# An antibody Fv against RimM, side chain by side chain

The target was the 16S rRNA processing protein RimM, or possibly one domain of it: MAIFDDLRALYDNGWDASFDYKGQVCGIFPNSVYDIVVVLGDNKFKVSSFDELISLQIKGKTLLEIMSEVEVQYG

The starting binder was an antibody Fv: VH: QVQLVQSGAEVKKPGSSVKVSCKASGGSFSNYAYHWVRQAPGQGLEWIGRIIVYFDITNYNQKFKGRATITADKSTSTAYMELSSLRSEDTAVYYCARSSDSSYIQLDYWGQGTLVTVSS VL: QIQLTQSPSSLSASVGDRVTITCSASSSVAYIYWYQQKPGKAPKAWIYYTNKLESGVPSRFSGSGSGTDYTLTISSLQPEDFATYYCQQGSYGLVTFGGGTKVEIK

Structure prediction before any mutation:
């Protein structure tokens, strides 16, 4: 399963990610290992660790679950 | 056709400010990041910063933090870069560049460049 | 902030030569992007995601690498390939460019 490994790589390297989820534009924008901005449609979150990042939920789904349902662009 | 058209060349005095515009056409303006990159005569590329328009996220090269301001106007599909407290070493060609469809970091399309000359 | 060191800074080569340009990152990056710039012109996107050629880029160009060490190779140099090549990365939304490699005619 690549999503967890991809998210670990994103966190460790500070990559942006973007994807469309159910018609909403979403993104992950690390500013540092302690400051990651996550946008899921109209909702904006700031998390401060990898554990917070993978634990983030919107409407009962984790980021990992959401990202497993879509094609993610990293860069 | 994607096209980035920049404002014309400027001659400025030390201590003043310059604001360069970059009008985008041929795509949905909000879907992209717009970057500013400068090149002093005979030198390499130096990144100034970017704006990801949809998310209103900006990132700056620390060298320019406090002097550079990058904005976007969705109604005119125009990105701007303002550089204050100009010095002679700020003399350069200033490029805007649009991100690709798949990455906010890849610089797919570049404007023609704007020469800013800071007279001593 | 991740620094990119390009080597060599310049090289002279003949038409038909194999040319290799290196880009070394101060810490691991996911992807390197390459740009070609001719004098008086804006840079052009050339290679993205380390090894994928932009539309219209001749197949004699290739990119490779991972981690900190990346290369751009021209298998058989042509007259139109004389230019300056820049590598680029963008971790944490902070773009850096390598110093450039000028490829000159011998």

The site ran from a helical stretch at Tyr11 to Asn13, through a loop at Gly14 and Trp15, onto strands carrying Asp16, Phe29 and the terminal Gly75. The heavy chain mostly covered the strands, while the light chain met the helix, the loop and Pro30 to Ser32.

Binder residues carry H: or L: for the heavy or light chain, and target residues have no prefix. Numbering is sequential along each chain and follows no antibody scheme. All structures and effects on binding were computed, and none was tested at the bench.

## The heavy chain over the strands

The first design combined H:S103D and H:Y104R in CDR-H3, where H:Ser103 grazed Gly75 and H:Tyr104 lay against Phe29. The prediction was that, should both mutations be made, recognition of RimM would improve. H:Asp103 still only brushed Gly75, while H:Arg104 left Phe29 and hydrogen-bonded to Ser18 and the Gly75 backbone. Elsewhere, L:Tyr92 gained contacts with Asp12 and Val33, and L:Tyr49 lost its bond to Tyr74. Neither mutation could be credited alone, and both were carried forward.

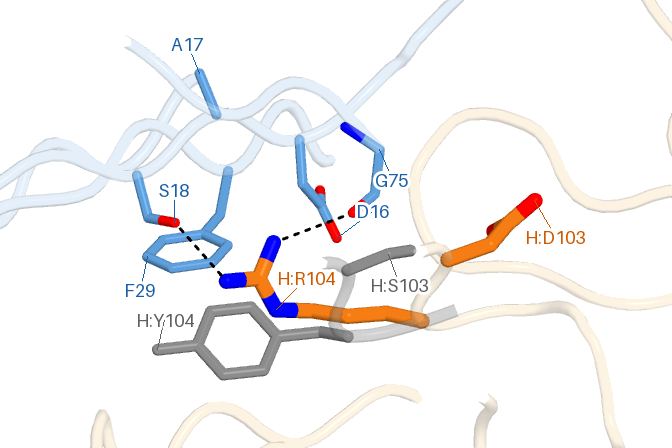
H:S103D and H:Y104R near Asp16, Ser18, Phe29 and Gly75, with old side chains gray, new ones orange and target residues blue. Throughout, dashed lines are the polar contacts of just the one model drawn; some don't hold up in repeat predictions, and the text doesn't count them.

H:Y54N replaced a CDR-H2 tyrosine that rested on Val25. The binder bearing it was predicted to stick better than the running best. The asparagine hardly reached Val25, but new backbone hydrogen bonds linked CDR-H3 to Gln73 and Gly75, while one from H:Phe55 to Lys44 disappeared. A smaller residue may have let the loops settle differently. The mutation was kept.

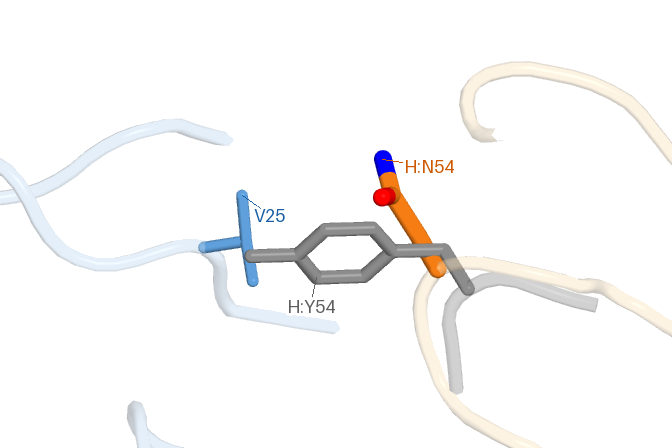
H:Y54N beside Val25.

## CDR-L3 between helix and strand

L:Y92K changed a tyrosine that hydrogen-bonded to the backbones of Tyr11 and Asp12, nestled against Asn13, Gly14 and Pro30 through Val33, and paired its main chain with that of Gly14. With lysine in place, the modelled target was engaged far worse than by the running best. No reliable pose emerged, so contacts could not explain the loss.

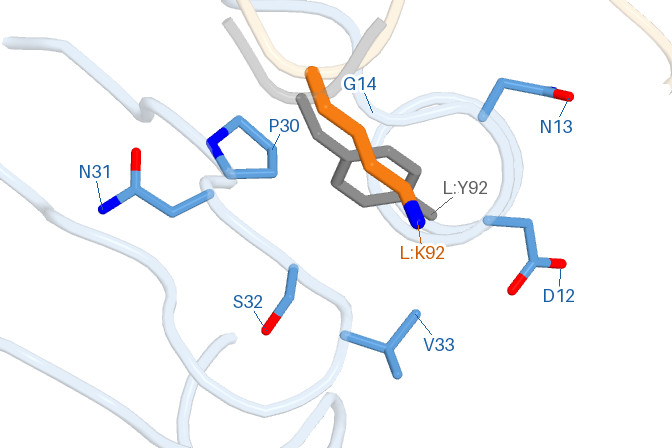
L:Y92K among Asp12 to Gly14 and Pro30 to Val33.

L:Y92T put a short, branched side chain where the same ring had lain between Gly14 and Pro30. Its computed effect on binding was strongly unfavorable. This complex was also too uncertain to read, although a threonine hydroxyl clearly cannot reach as far as that of tyrosine.

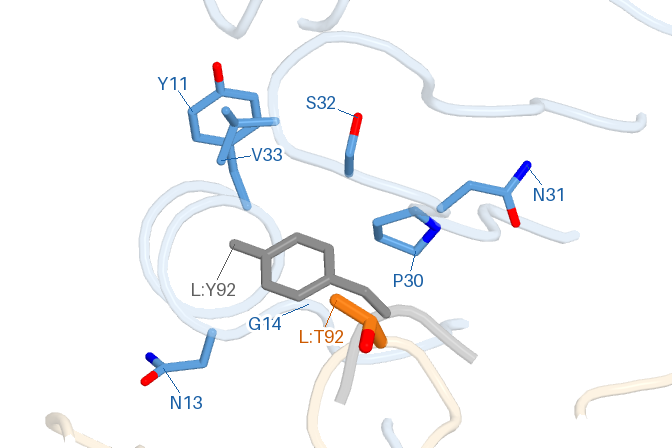
L:Y92T with Tyr11, Asn13, Gly14 and Pro30 to Val33.

The L:Y92R variant, again built from the running best, offered a long hydrogen-bond donor to the tyrosine's backbone partners. It was predicted to be much the weaker binder. Arginine kept the bonds to Tyr11, Asp12 and Gly14 but packed against only Gly14 and Asn31, and CDR-H3 lost its backbone bonds to Gln73 and Gly75. Hydrogen bonding without the ring's broad fit was apparently insufficient, and the tyrosine stayed.

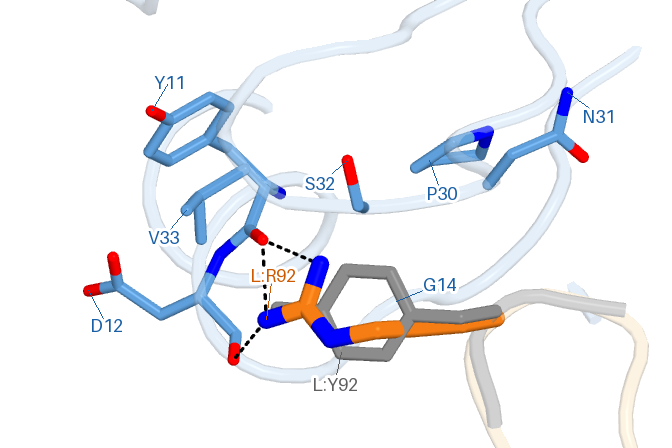
L:Y92R with Tyr11, Asp12, Gly14 and Pro30 to Val33.

## Around Phe29 and Asp16

H:I57F enlarged a CDR-H2 isoleucine that leaned on Phe29. With this mutation, computed binding came out far weaker than for the running best. The ring may have been too bulky, but there was no trustworthy structure to check that against.

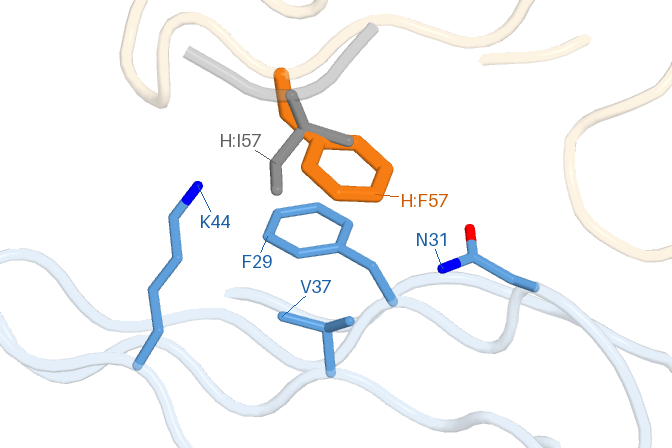
H:I57F near Phe29, Asn31, Val37 and Lys44.

H:I105F made the same exchange in CDR-H3, at an isoleucine that by then had no stable contact with the target. Here the mutation was expected to improve recognition. The new ring lightly touched Gly14, Trap15 and Asp16, perhaps filling space that isoleucine left open, though such faint contacts are a thin explanation. This design became the running best.

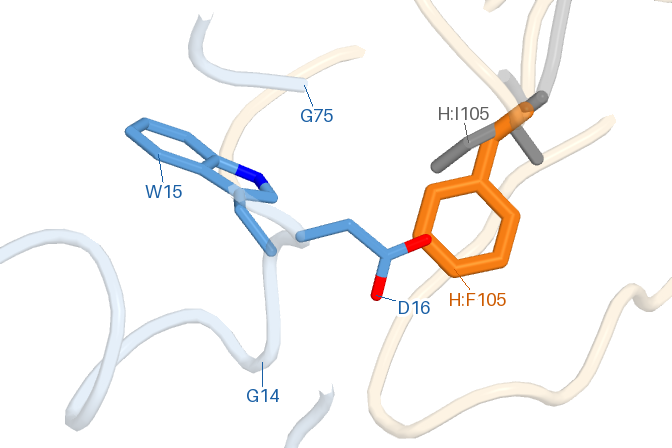
H:I105F near Gly14, Trp15, Asp16 and Gly75.

## Aromatic contacts and the Trp15 loop

The next design paired H:F105N with L:Y92F, removing the ring that skimmed Gly14 to Asp16 and the hydroxyl of the tyrosine bonded to Tyr11 and Asp12. The binder bearing both was predicted to hold on far worse than the running best. H:Asn105 found no lasting partner, and L:Phe92 preserved the packing and the Gly14 bond but lost the bonds to Tyr11 and Asp12. Either change could have been responsible, and neither was kept.

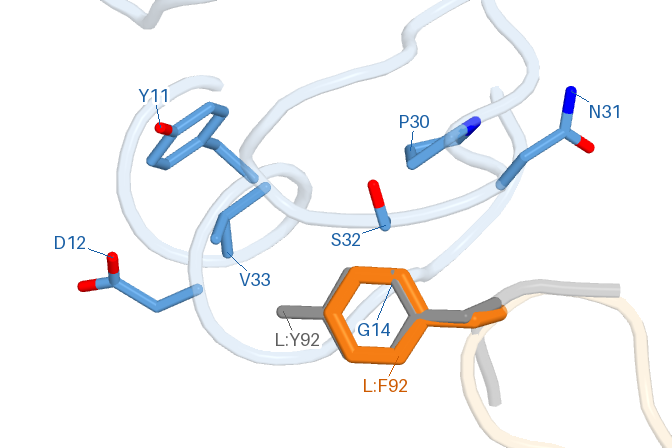
L:Y92F with Tyr11, Asp12, Gly14 and Pro30 to Val33.

H:F55I and H:R104P also came together. H:Phe55 had spread across Ser18, Val25, Cys26, Gly27, Phe29 and Val39, and H:Arg104 had bonded to Ser18 and Gly75. With both in place, predicted engagement was far poorer than for the running best, and the binder could not be placed with confidence. Isoleucine may have covered the patch around Gly27 badly, or proline, which lacks an amide hydrogen, may have disturbed CDR-H3. The two effects could not be separated.

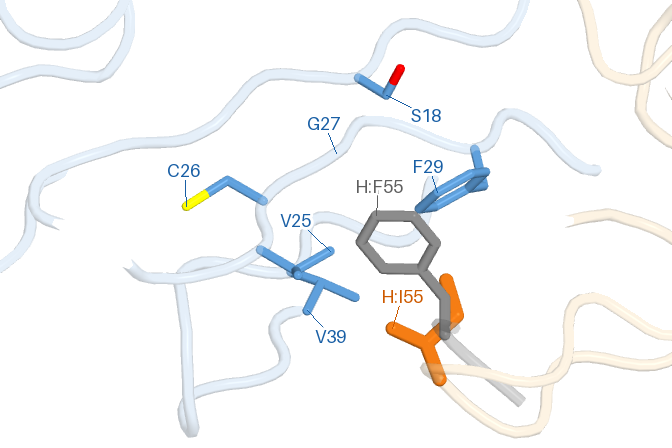
H:F55I over Ser18, Val25 to Gly27, Phe29 and Val39.

L:A30S added a hydroxyl to a CDR-L1 alanine that sat against Asn13 and Trp15. Its modelled effect on binding was essentially null. Serine stayed on Trp15 and hydrogen-bonded to Asn13, a bond that may only have repaid the cost of taking the hydroxyl out of water. Alanine was retained.

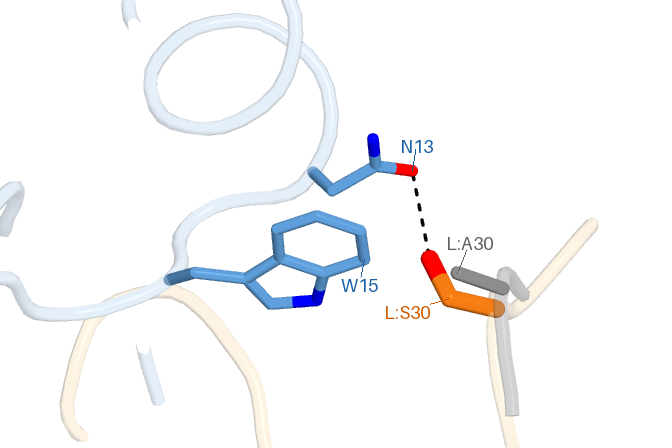
L:A30S beside Asn13 and Trp15.

The L:Y92L variant put an aliphatic side chain in place of the tyrosine that bridged the helix and Pro30 to Val33. It was computed to be a far weaker binder than the running best. Leucine kept the Gly14 bond and some packing but lost Tyr11, Asp12, Asn13 and Val33, and a bond gained between L:Ser91 and Asn13 did not compensate. Taken together, the substitutions suggested that this position needed both a ring and a donor at its tip.

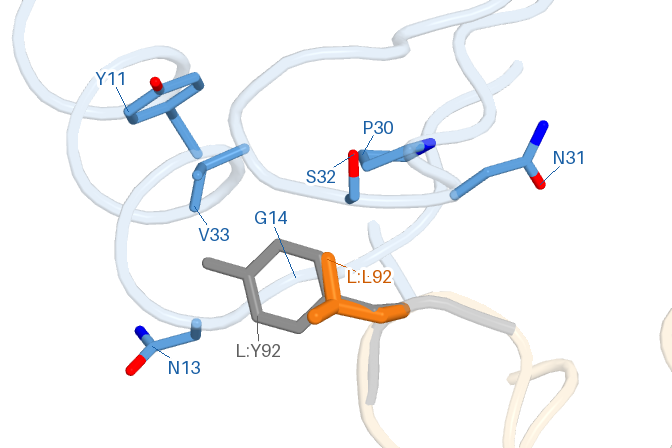
L:Y92L with Tyr11, Asn13, Gly14 and Pro30 to Val33.

## The polar side of CDR-H2

H:N59P replaced an asparagine that hydrogen-bonded to Asn31. With proline, predicted binding came out much weaker than for the running best. The position no longer made a steady contact, and proline may also have strained the local backbone.

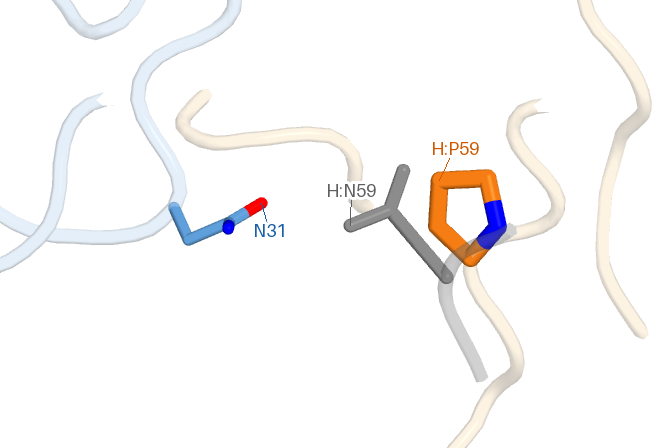
H:N59P beside Asn31.

H:R50H altered the arginine that formed a salt bridge with Asp16. Should it be made, the prediction ran, recognition would deteriorate sharply. Histidine, shorter and mostly neutral, held no target residue, and heavy-chain contacts with Ser18, Asn31 and Gln73 were lost too. The salt bridge probably helped position the surrounding loops. Neither of these CDR-H2 mutations was kept.

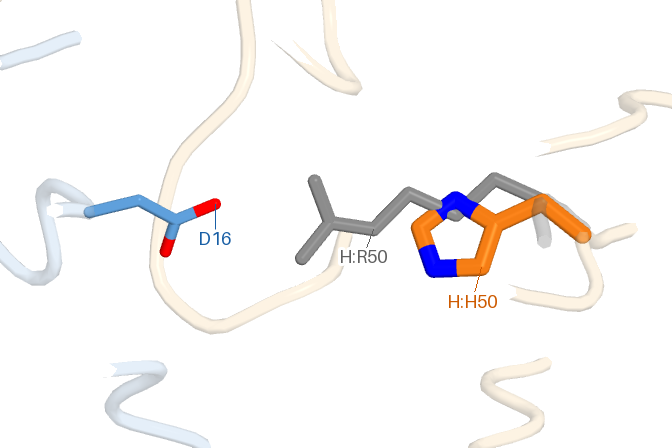
H:R50H beside Asp16.

## CDR-H3 at Ser18

H:R104Y restored the starting tyrosine in place of the arginine bonded to Ser18 and Gly75. The binder bearing it was predicted to stick better than the running best, and it was carried forward. The ring lay across Asp16, Ser18 and Phe29, while H:Phe105 closed onto Asp16 and H:Ser102 onto Gln73, although H:Asp101 lost its bond to Gln73. Aromatic packing seemed to suit this surface better than arginine's hydrogen bonds. That hinted that H:S103D had supplied the first design's gain, but it was never tried alone and the background had since changed.

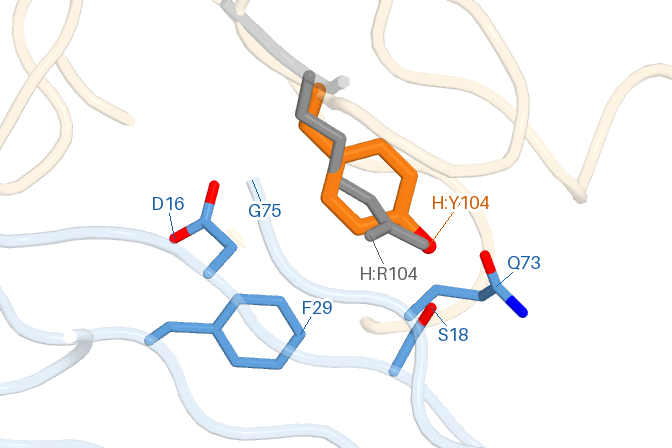
H:R104Y with Asp16, Ser18, Phe29, Gln73 and Gly75.

H:Y104F took the hydroxyl off that ring on Asp16, Ser18 and Phe29. With it in place, the modelled target was engaged about as well as by the running best. Phenylalanine met the same residues, which suggested that the ring did the work here. Tyrosine was retained.

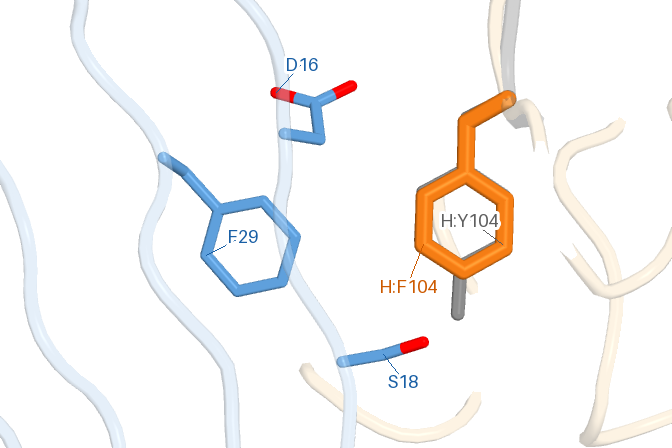
H:Y104F with Asp16, Ser18 and Phe29.

## The whole interface

The best design overall had this sequence: VH: QVQLVQSGAEVKKPGSSVKVSCKASGGSFSNYAYHWVRQAPGQGLEWIGRIIVNFDITNYNQKFKGRATITADKSTSTAYMELSSLRSEDTAVYYCARSSDSDYFQLDYWGQGTLVTVSS VL: QIQLTQSPSSLSASVGDRVTITCSASSSVAYIYWYQQKPGKAPKAWIYYTNKLESGVPSRFSGSGSGTDYTLTISSLQPEDFATYYCQQGSYGLVTFGGGTKVEIK

It differed from the start by H:Y54N, H:S103D and H:I105F, and was predicted to bind far better, with a confidently modelled interface.

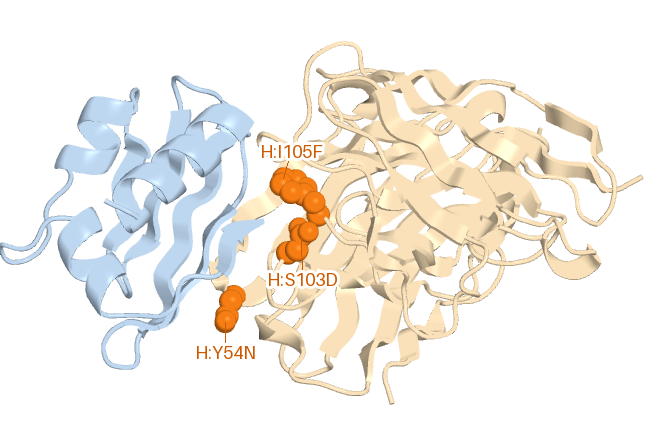
The final complex, with RimM pale blue, the binder pale orange and side chains that differ from the start as orange spheres.

The predictions favored a binder built around a tyrosine at L:92, whose ring packed between Gly14 and Pro30 to Val33 while its hydroxyl reached the Tyr11 and Asp12 backbone, and an arginine at H:50 paired with Asp16. Over the strands, they favored an aromatic ring at H:104, with or without a hydroxyl, phenylalanine at H:105, and asparagine at H:59 for Asn31. H:Ile52, H:Phe55 and H:Ile57 gave Phe29 a hydrophobic cover, though H:Ile52 was never varied and H:Phe55 never alone. At the edges, asparagine was preferred to tyrosine at H:54, aspartate was plausibly useful at H:103, and alanine or serine served at L:30.

The changes they argued against were lysine, threonine, arginine or leucine at L:92, histidine at H:50, phenylalanine at H:57 and proline at H:59, along with the pairs H:F105N with L:Y92F and H:F55I with H:R104P.